# Design review: an antibody Fv against peptidylprolyl isomerase

The binder covers an aromatic-lined pocket on peptidylprolyl isomerase, along with a neighboring loop rich in proline and glycine. All structures here are computed, and each effect on binding is a judgment from the modelled interface rather than a measurement.

Target: MGVTKTTHQEGSGAQPTAGQTVTIEYTGYLKDTSKPDNKGKQFDSSVGKSDFVVQIGVGKVIQGWDEGVTQMKVGEKATLDITADYGYGARGFPGAIPPNSDLIFDVHLKNVK

Starting design: VH: QVQLQESGPGLVAPSQSLSITCTVSGFSYMLLTDNWVRQPPGKGLEWLGMIGNTGRLTYNSALKSRLSISKDNSKSQVFLKMNSLHTDDTARYYCARQEEGVRLYWGQGTTVTVSS VL: DIVLTQSPASLSASVGETVTITCRASGNIDSDLAWYQQKQGKSPQLLVYYASNLADGVPSRFSGSGSGTQYSLKINSLQPDDFGSYYCQHASIDERTFGGGTKLEIK

The two are predicted to dock like this:
Amino acid sequence: MGVTKTTHQEGSGAQPTAGQTVTIEYTGYLKDTSKPDNKGKQFDSSVGKSDFVVQIGVGKVIQGWDEGVTQMKVGEKATLDITADYGYGARGFPGAIPPNSDLIFDVHLKNVK
Amino acid sequence: QVQLQESGPGLVAPSQSLSITCTVSGFSYMLLTDNWVRQPPGKGLEWLGMIGNTGRLTYNSALKSRLSISKDNSKSQVFLKMNSLHTDDTARYYCARQEEGVRLYWGQGTTVTVSS
Amino acid sequence: DIVLTQSPASLSASVGETVTITCRASGNIDSDLAWYQQKQGKSPQLLVYYASNLADGVPSRFSGSGSGTQYSLKINSLQPDDFGSYYCQHASIDERTFGGGTKLEIK
């Protein structure tokens, strides 16, 4: 339950702490265990667009990110496997994320400040 | 308690361009969309397009060639530009934000009249 | 592109009656459908999301139903405050198409 991080590329930089601002490139998928890498329908991505800049560890993102990203180091690429209660819960996000959806995120932590 | 306020030109001549600014107050969330919707007098709602927090853009395919949506997160502003105006573009223009969960917020809208 | 056909275009009913408004999609939309109420002179307000879930603060006499290509909004025990226009919307990450609307008049 919660979030599981699988590292694909190690980072060598700083590890963010709660309250710091992170710069992230990501792609989010609905989790579908019938699909390769459990990646179902893609619902969001910053790839090829502006990077996502946000204060981490303070409830401005889903709980799976607050807990998962603060385990990363700058330069790291990882997959976050997030249970629905650490995601958008029973309400989901209409038009993108159905109720009670588990999520898969590919994340690249680019900067912490 | 997100609040949105549209600011536009009121009256614009045909063949000119329309620019509307939506000022949004409140927290920024990871997954959100800012939407532009218009309503001609006495008619229904027409979705124009949307922009996500990271800049992901989607447009109404029928209007895509005339539309440009952008945002400036440092100023908390979302912009709509529409080129080559016709009198049929006369409408009330709204911005609306969908954010985390099912929170949907609308501005009051601003009326744009396209007339000679 | 998904086209939503909403019917009826207008409807008159008395206080206390039950009315149903329908929305048909040109293709399967997987319950990515919202219902909005718009009172004259005001911005639209969300009633139903994901086809059948009531938005916060919406009275339980409203209900949404449907799947695939066929969707309905039902209003039980119609009240004077229900006067206005109703719109269905296909609300996905790729498009937010509205139906043509239904004007509900209370006799």

Numbering runs sequentially along each chain. Binder residues are marked heavy or light, and unmarked residues are the target's. Each candidate is built from and compared with the parent, the best design so far.

1. Heavy N53E and T54I change heavy Asn53, which grazes Phe52, and heavy Thr54, which rests on Tyr26 and Ser46. In the computational screen, the pair is predicted to weaken binding. No reliable pose emerges, so any cost of adding a charge or removing a hydroxyl is conjecture.

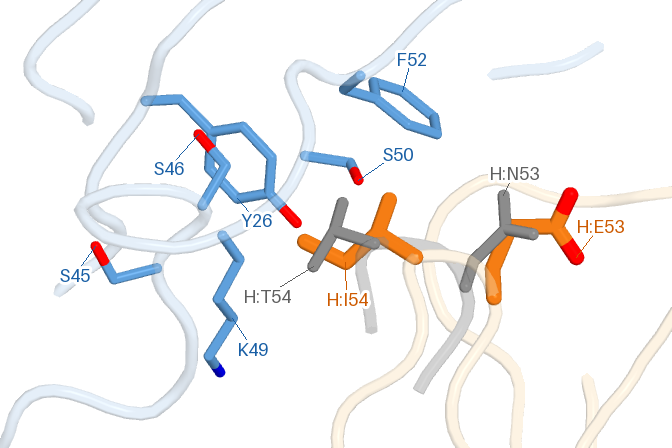
Heavy T54I and N53E near Tyr26, Ser46 and Phe52, with old side chains gray, new ones orange and target residues blue. Only one of the repeated predictions is pictured each time, with dashes for its possible hydrogen bonds; the text goes by what most predictions agree on, which may be fewer bonds.

2. Heavy M30L and Q98L alter heavy Met30, nestled among Phe52, Val61, Trp65 and Phe105, and heavy Gln98, which lies on Phe93 and hydrogen-bonds to the Pro94 backbone. The pair is predicted to reduce affinity. The pose is uncertain, but a leucine side chain cannot supply the glutamine's hydrogen bond, a plausible cost.

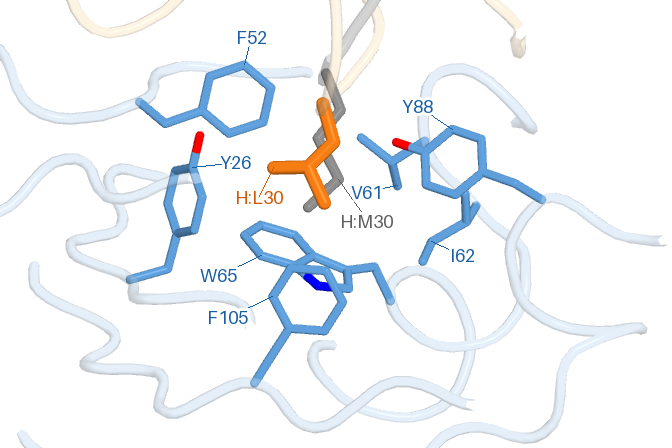
Heavy M30L among Phe52, Val61, Trp65 and Phe105.

3. Heavy G55R and light Y50M replace a glycine just reaching Lys49 and a tyrosine lying against Pro99. The candidate behaves as a poorer binder in the model and cannot be placed reliably. Arginine may repel Lys49, or the proline may favor an aromatic partner.

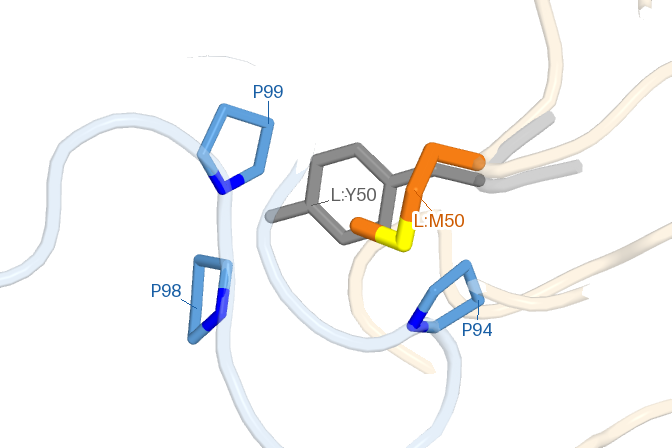
Light Y50M, overlaid on the earlier design's pose, near Pro94, Pro98 and Pro99.

4. Heavy S28R and L31H affect heavy Ser28, which brushes Lys60, and heavy Leu31, seated against Asp44, Tyr88, Phe93 and Ile97. Predicted binding drops. With no trustworthy pose, the suspects are a positive charge near lysine and a polar ring in a largely hydrophobic site.

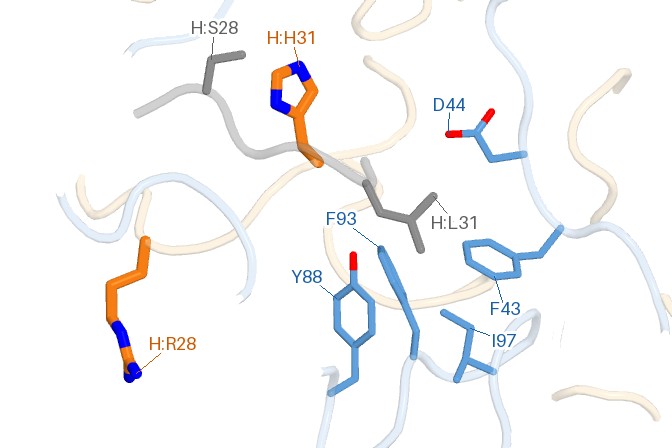
Heavy L31H and S28R, shown with Asp44, Tyr88, Phe93 and Ile97.

5. Heavy M30I and T54W revisit the pocket methionine and the threonine beside Tyr26 and Ser46. The modelled interaction loses strength against the parent. Its geometry is unresolved, though isoleucine's early branch or tryptophan's bulk could fit poorly.

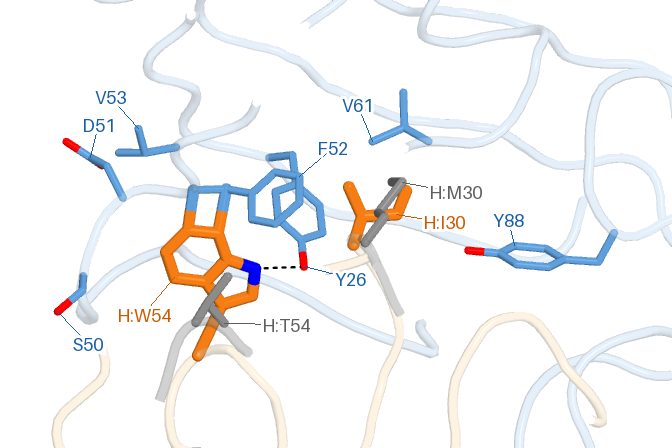
Heavy M30I and T54W near Tyr26, Phe52 and Val61.

6. Heavy M30L and light Y50W change the pocket methionine and the tyrosine on Pro99. Together they are predicted to strengthen binding greatly, and the candidate becomes the parent. Heavy Leu30 keeps the methionine's partners and adds Tyr26 and Ile62. Light Trp50 spreads over Pro94, Gly95, Pro98 and Pro99, although light Ala91 loses its backbone hydrogen bond to Gly95. Fuller pocket packing and a broad ring against prolines may both contribute. This also casts suspicion on heavy Q98L in candidate 2.

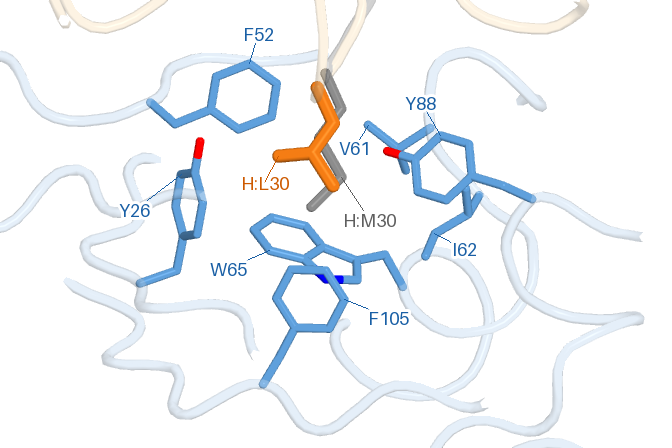
Heavy M30L among Tyr26, Phe52, Ile62, Trp65 and Phe105.

7. Heavy E100D and V102H alter a glutamate against Tyr88 and a valine against Arg91 and Pro94. The pair is affinity-reducing in the model. The shorter heavy Asp100 only grazes Tyr88 and Phe93, while heavy His102 keeps Arg91 but leaves Pro94. Heavy Thr54 also slips off Tyr26, and light Ile93 off Phe43. Thinner packing probably explains the decline.

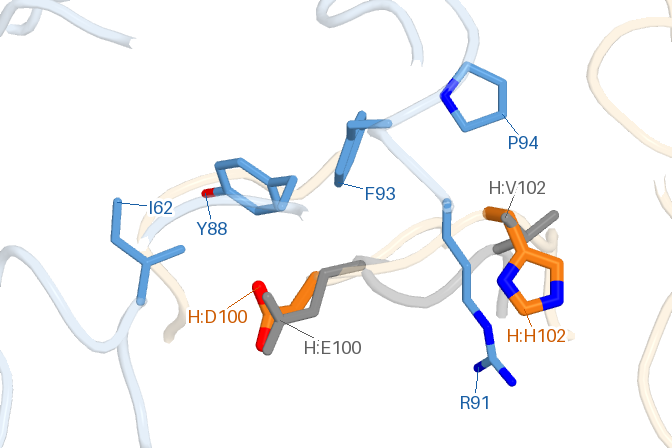
Heavy V102H and E100D near Tyr88, Arg91, Phe93 and Pro94.

8. Heavy L31V and T54I change the leucine now touching Phe43, Asp44, Tyr88, Phe93 and Ile97, and the threonine on Tyr26 and Ser46. The candidate is predicted to be a severely compromised binder. No dependable pose results. Valine may be too short to span the site, but heavy T54I also appears in candidate 1, so the blame cannot be assigned.

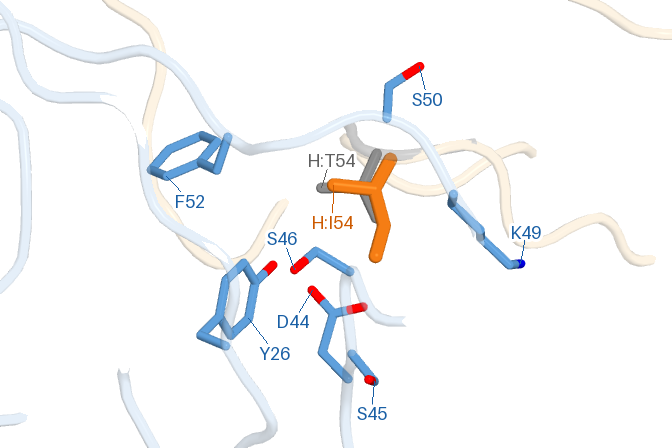
Heavy T54I near Tyr26, Ser46 and Lys49.

9. Heavy G52W and L57V replace residues with no consistent target contact. Predicted binding rises, and both swaps pass into the parent. Heavy Trp52 reaches Phe93, while heavy Val57 stays clear of the target. Heavy Thr54 leaves Tyr26, and light Ile93 loses Phe43 and its backbone bond to Gly95. The new aromatic contact may outweigh these losses, though neither swap is tested alone.

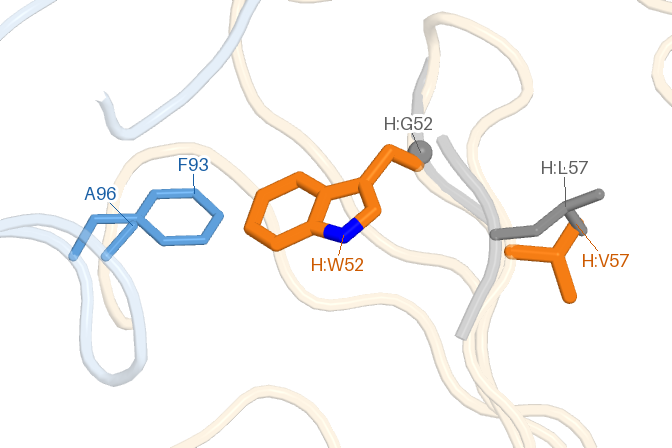
Heavy G52W and L57V, shown with Phe93 and Ala96.

10. Heavy E100K and G101A alter a glutamate now only brushing Phe93 and a glycine skimming Tyr88, Gly92, Phe93 and Pro94. The computed interaction is far weaker than the parent's. Heavy Ala101 meets Arg91 and Pro94, and heavy Leu31 gains a backbone hydrogen bond to Tyr88, but heavy Gln98 and heavy Val102 both lose hold of Pro94. The added methyl may displace the loop, or lysine may be unwelcome near Arg91.

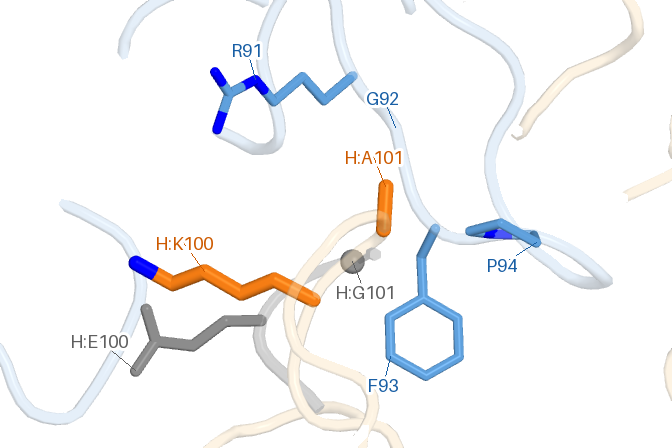
Heavy G101A and E100K beside Arg91, Phe93 and Pro94.

11. Heavy N53I and light D32E change the asparagine grazing Phe52 and an aspartate that rests on Pro94 and hydrogen-bonds to the Gly95 backbone. The swaps are predicted to weaken binding sharply. Heavy Ile53 settles against Phe52, while light Glu32 keeps the hydrogen bond but loses Pro94. A longer acid may fit less snugly, though the contacts hardly explain so large a fall.

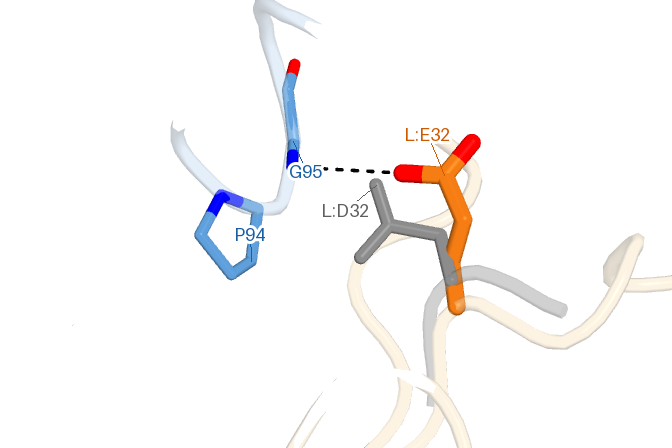
Light D32E beside Pro94 and Gly95.

12. Heavy F27R and E99Y replace a phenylalanine against Lys60 and a glutamate at the edge of Phe93. The pair greatly reduces modelled affinity. Heavy Tyr99 gains no firmer contact, and heavy Arg27 sets its positive charge close to Lys60. Repulsion is a likely cause, unrelieved by heavy Leu30 regaining Val61.

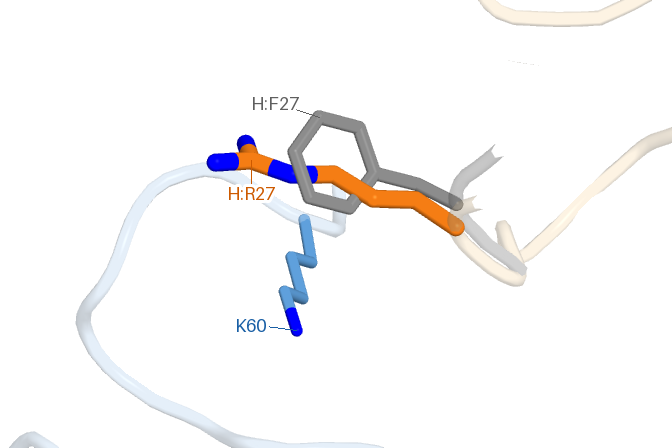
Heavy F27R beside Lys60.

13. Heavy L104H and light N53I change residues that make no lasting contact with the target. The candidate is a predicted improvement and becomes the parent. Heavy His104 remains out of contact and light Ile53 just reaches Pro99. Elsewhere, heavy Glu100 settles on Tyr88 and the heavy Gly101 backbone hydrogen-bonds to Arg91, while heavy Tyr29 eases off Lys60. The benefit may be indirect, through a better-seated heavy CDR3.

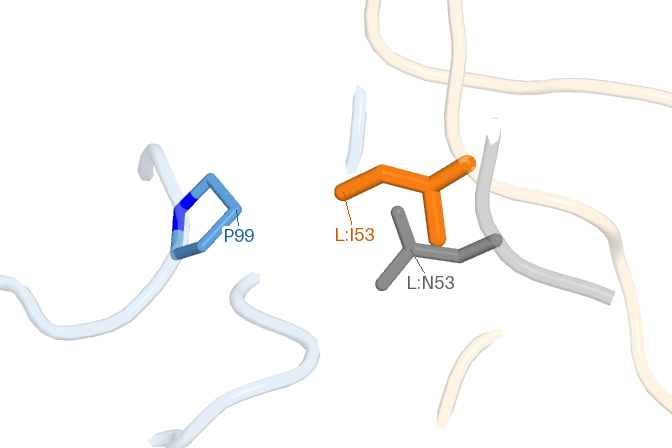
Light N53I beside Pro99.

14. Heavy N53Y and light D56E alter the asparagine near Phe52 and the aspartate forming a salt bridge with Arg91. Predicted binding drops steeply. Heavy Tyr53 lies against Phe52, but light Glu56 loses the bridge, and the heavy Glu100 and Gly101 contacts just gained disappear. Keeping the charge seems insufficient when the side chain's length changes, though the tyrosine may share the blame.

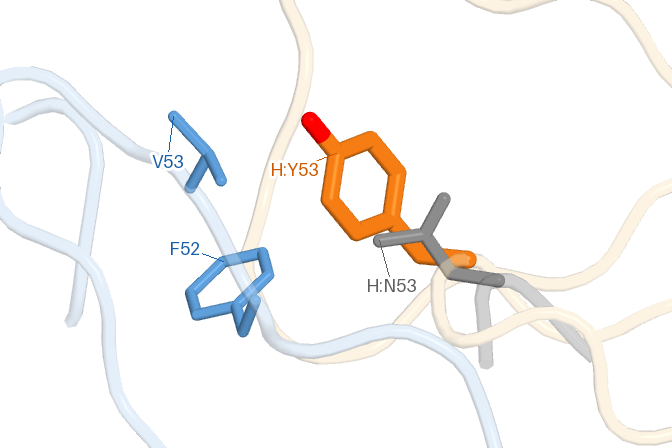
Heavy N53Y near Phe52 and Val53.

15. Heavy Y29F and L32T change a tyrosine lightly touching Phe52 and Lys60 and a leucine grazing Phe93. The modelled interaction keeps roughly the parent's strength, and neither swap is adopted. Heavy Phe29 rests on Lys60, and heavy Thr32 still only grazes Phe93, suggesting that these peripheral positions have some latitude.

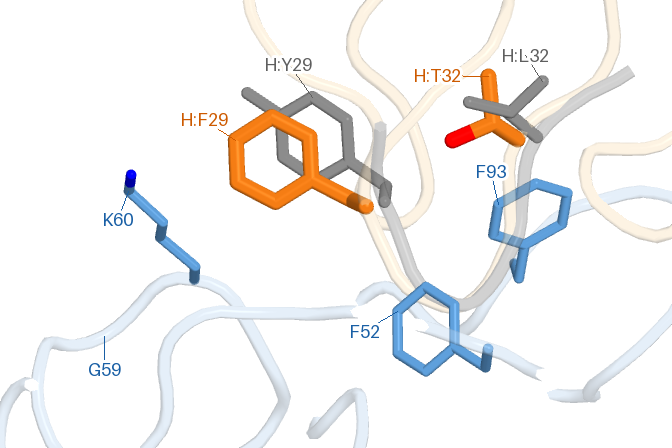
Heavy Y29F and L32T near Phe52, Lys60 and Phe93.

16. Heavy G101S and light A91T replace the glycine bonded to Arg91 and an alanine brushing Gly95. They are predicted to weaken binding greatly. Yet heavy Ser101 hydrogen-bonds to the Arg91 and Gly92 backbones, light Thr91 bonds to Gly95 through its backbone, and packing on Ile62 and Phe43 grows. These contacts do not explain the outcome, although the loop may need glycine's flexibility.

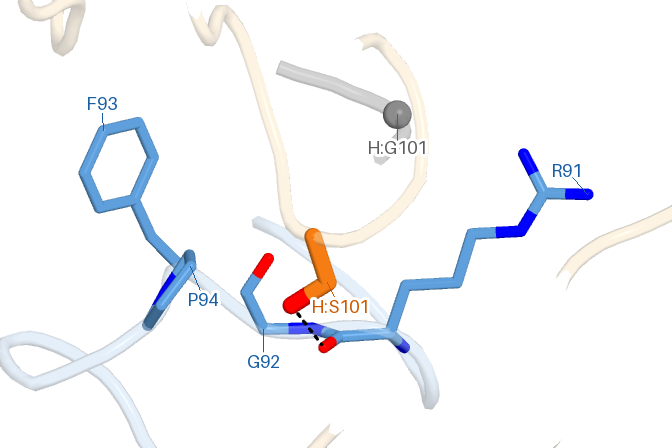
Heavy G101S near Arg91 and Gly92, with the old binder overlaid on the new pose.

The best design is candidate 13, carrying heavy M30L, G52W, L57V and L104H with light Y50W and N53I. It is predicted to bind far better than the start, with a confidently modelled interface.

Final design: VH: QVQLQESGPGLVAPSQSLSITCTVSGFSYLLLTDNWVRQPPGKGLEWLGMIWNTGRVTYNSALKSRLSISKDNSKSQVFLKMNSLHTDDTARYYCARQEEGVRHYWGQGTTVTVSS VL: DIVLTQSPASLSASVGETVTITCRASGNIDSDLAWYQQKQGKSPQLLVYWASILADGVPSRFSGSGSGTQYSLKINSLQPDDFGSYYCQHASIDERTFGGGTKLEIK

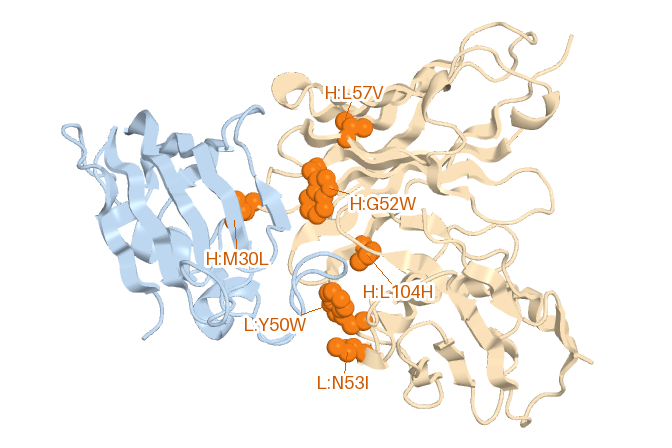
The final complex, with the target pale blue, the binder pale orange and side chains that differ from the start as orange spheres.

For this target, the predictions favor hydrophobic side chains in the pocket: heavy Leu30 against Tyr26, Phe52, Trp65 and Phe105, and heavy Leu31 against Phe43, Tyr88, Phe93 and Ile97. They favor broad aromatics on the loop, with heavy Trp52 on Phe93 and light Trp50 along Pro94, Pro98 and Pro99, supported by heavy Val102 on Pro94. Polar anchors appear to need the right reach: heavy Gln98 to the Pro94 backbone, heavy Glu100 to Tyr88, light Asp32 to Gly95 and light Asp56 to Arg91.

The predictions also favor keeping heavy Asn53, Thr54 and Gly101, since every candidate changing them fares worse. They argue against positive charge near Lys49, Lys60 or Arg91, against lengthening those aspartates, and against treating extra contacts as proof of improvement. Because all swaps come in pairs, each preference at a single position remains an inference.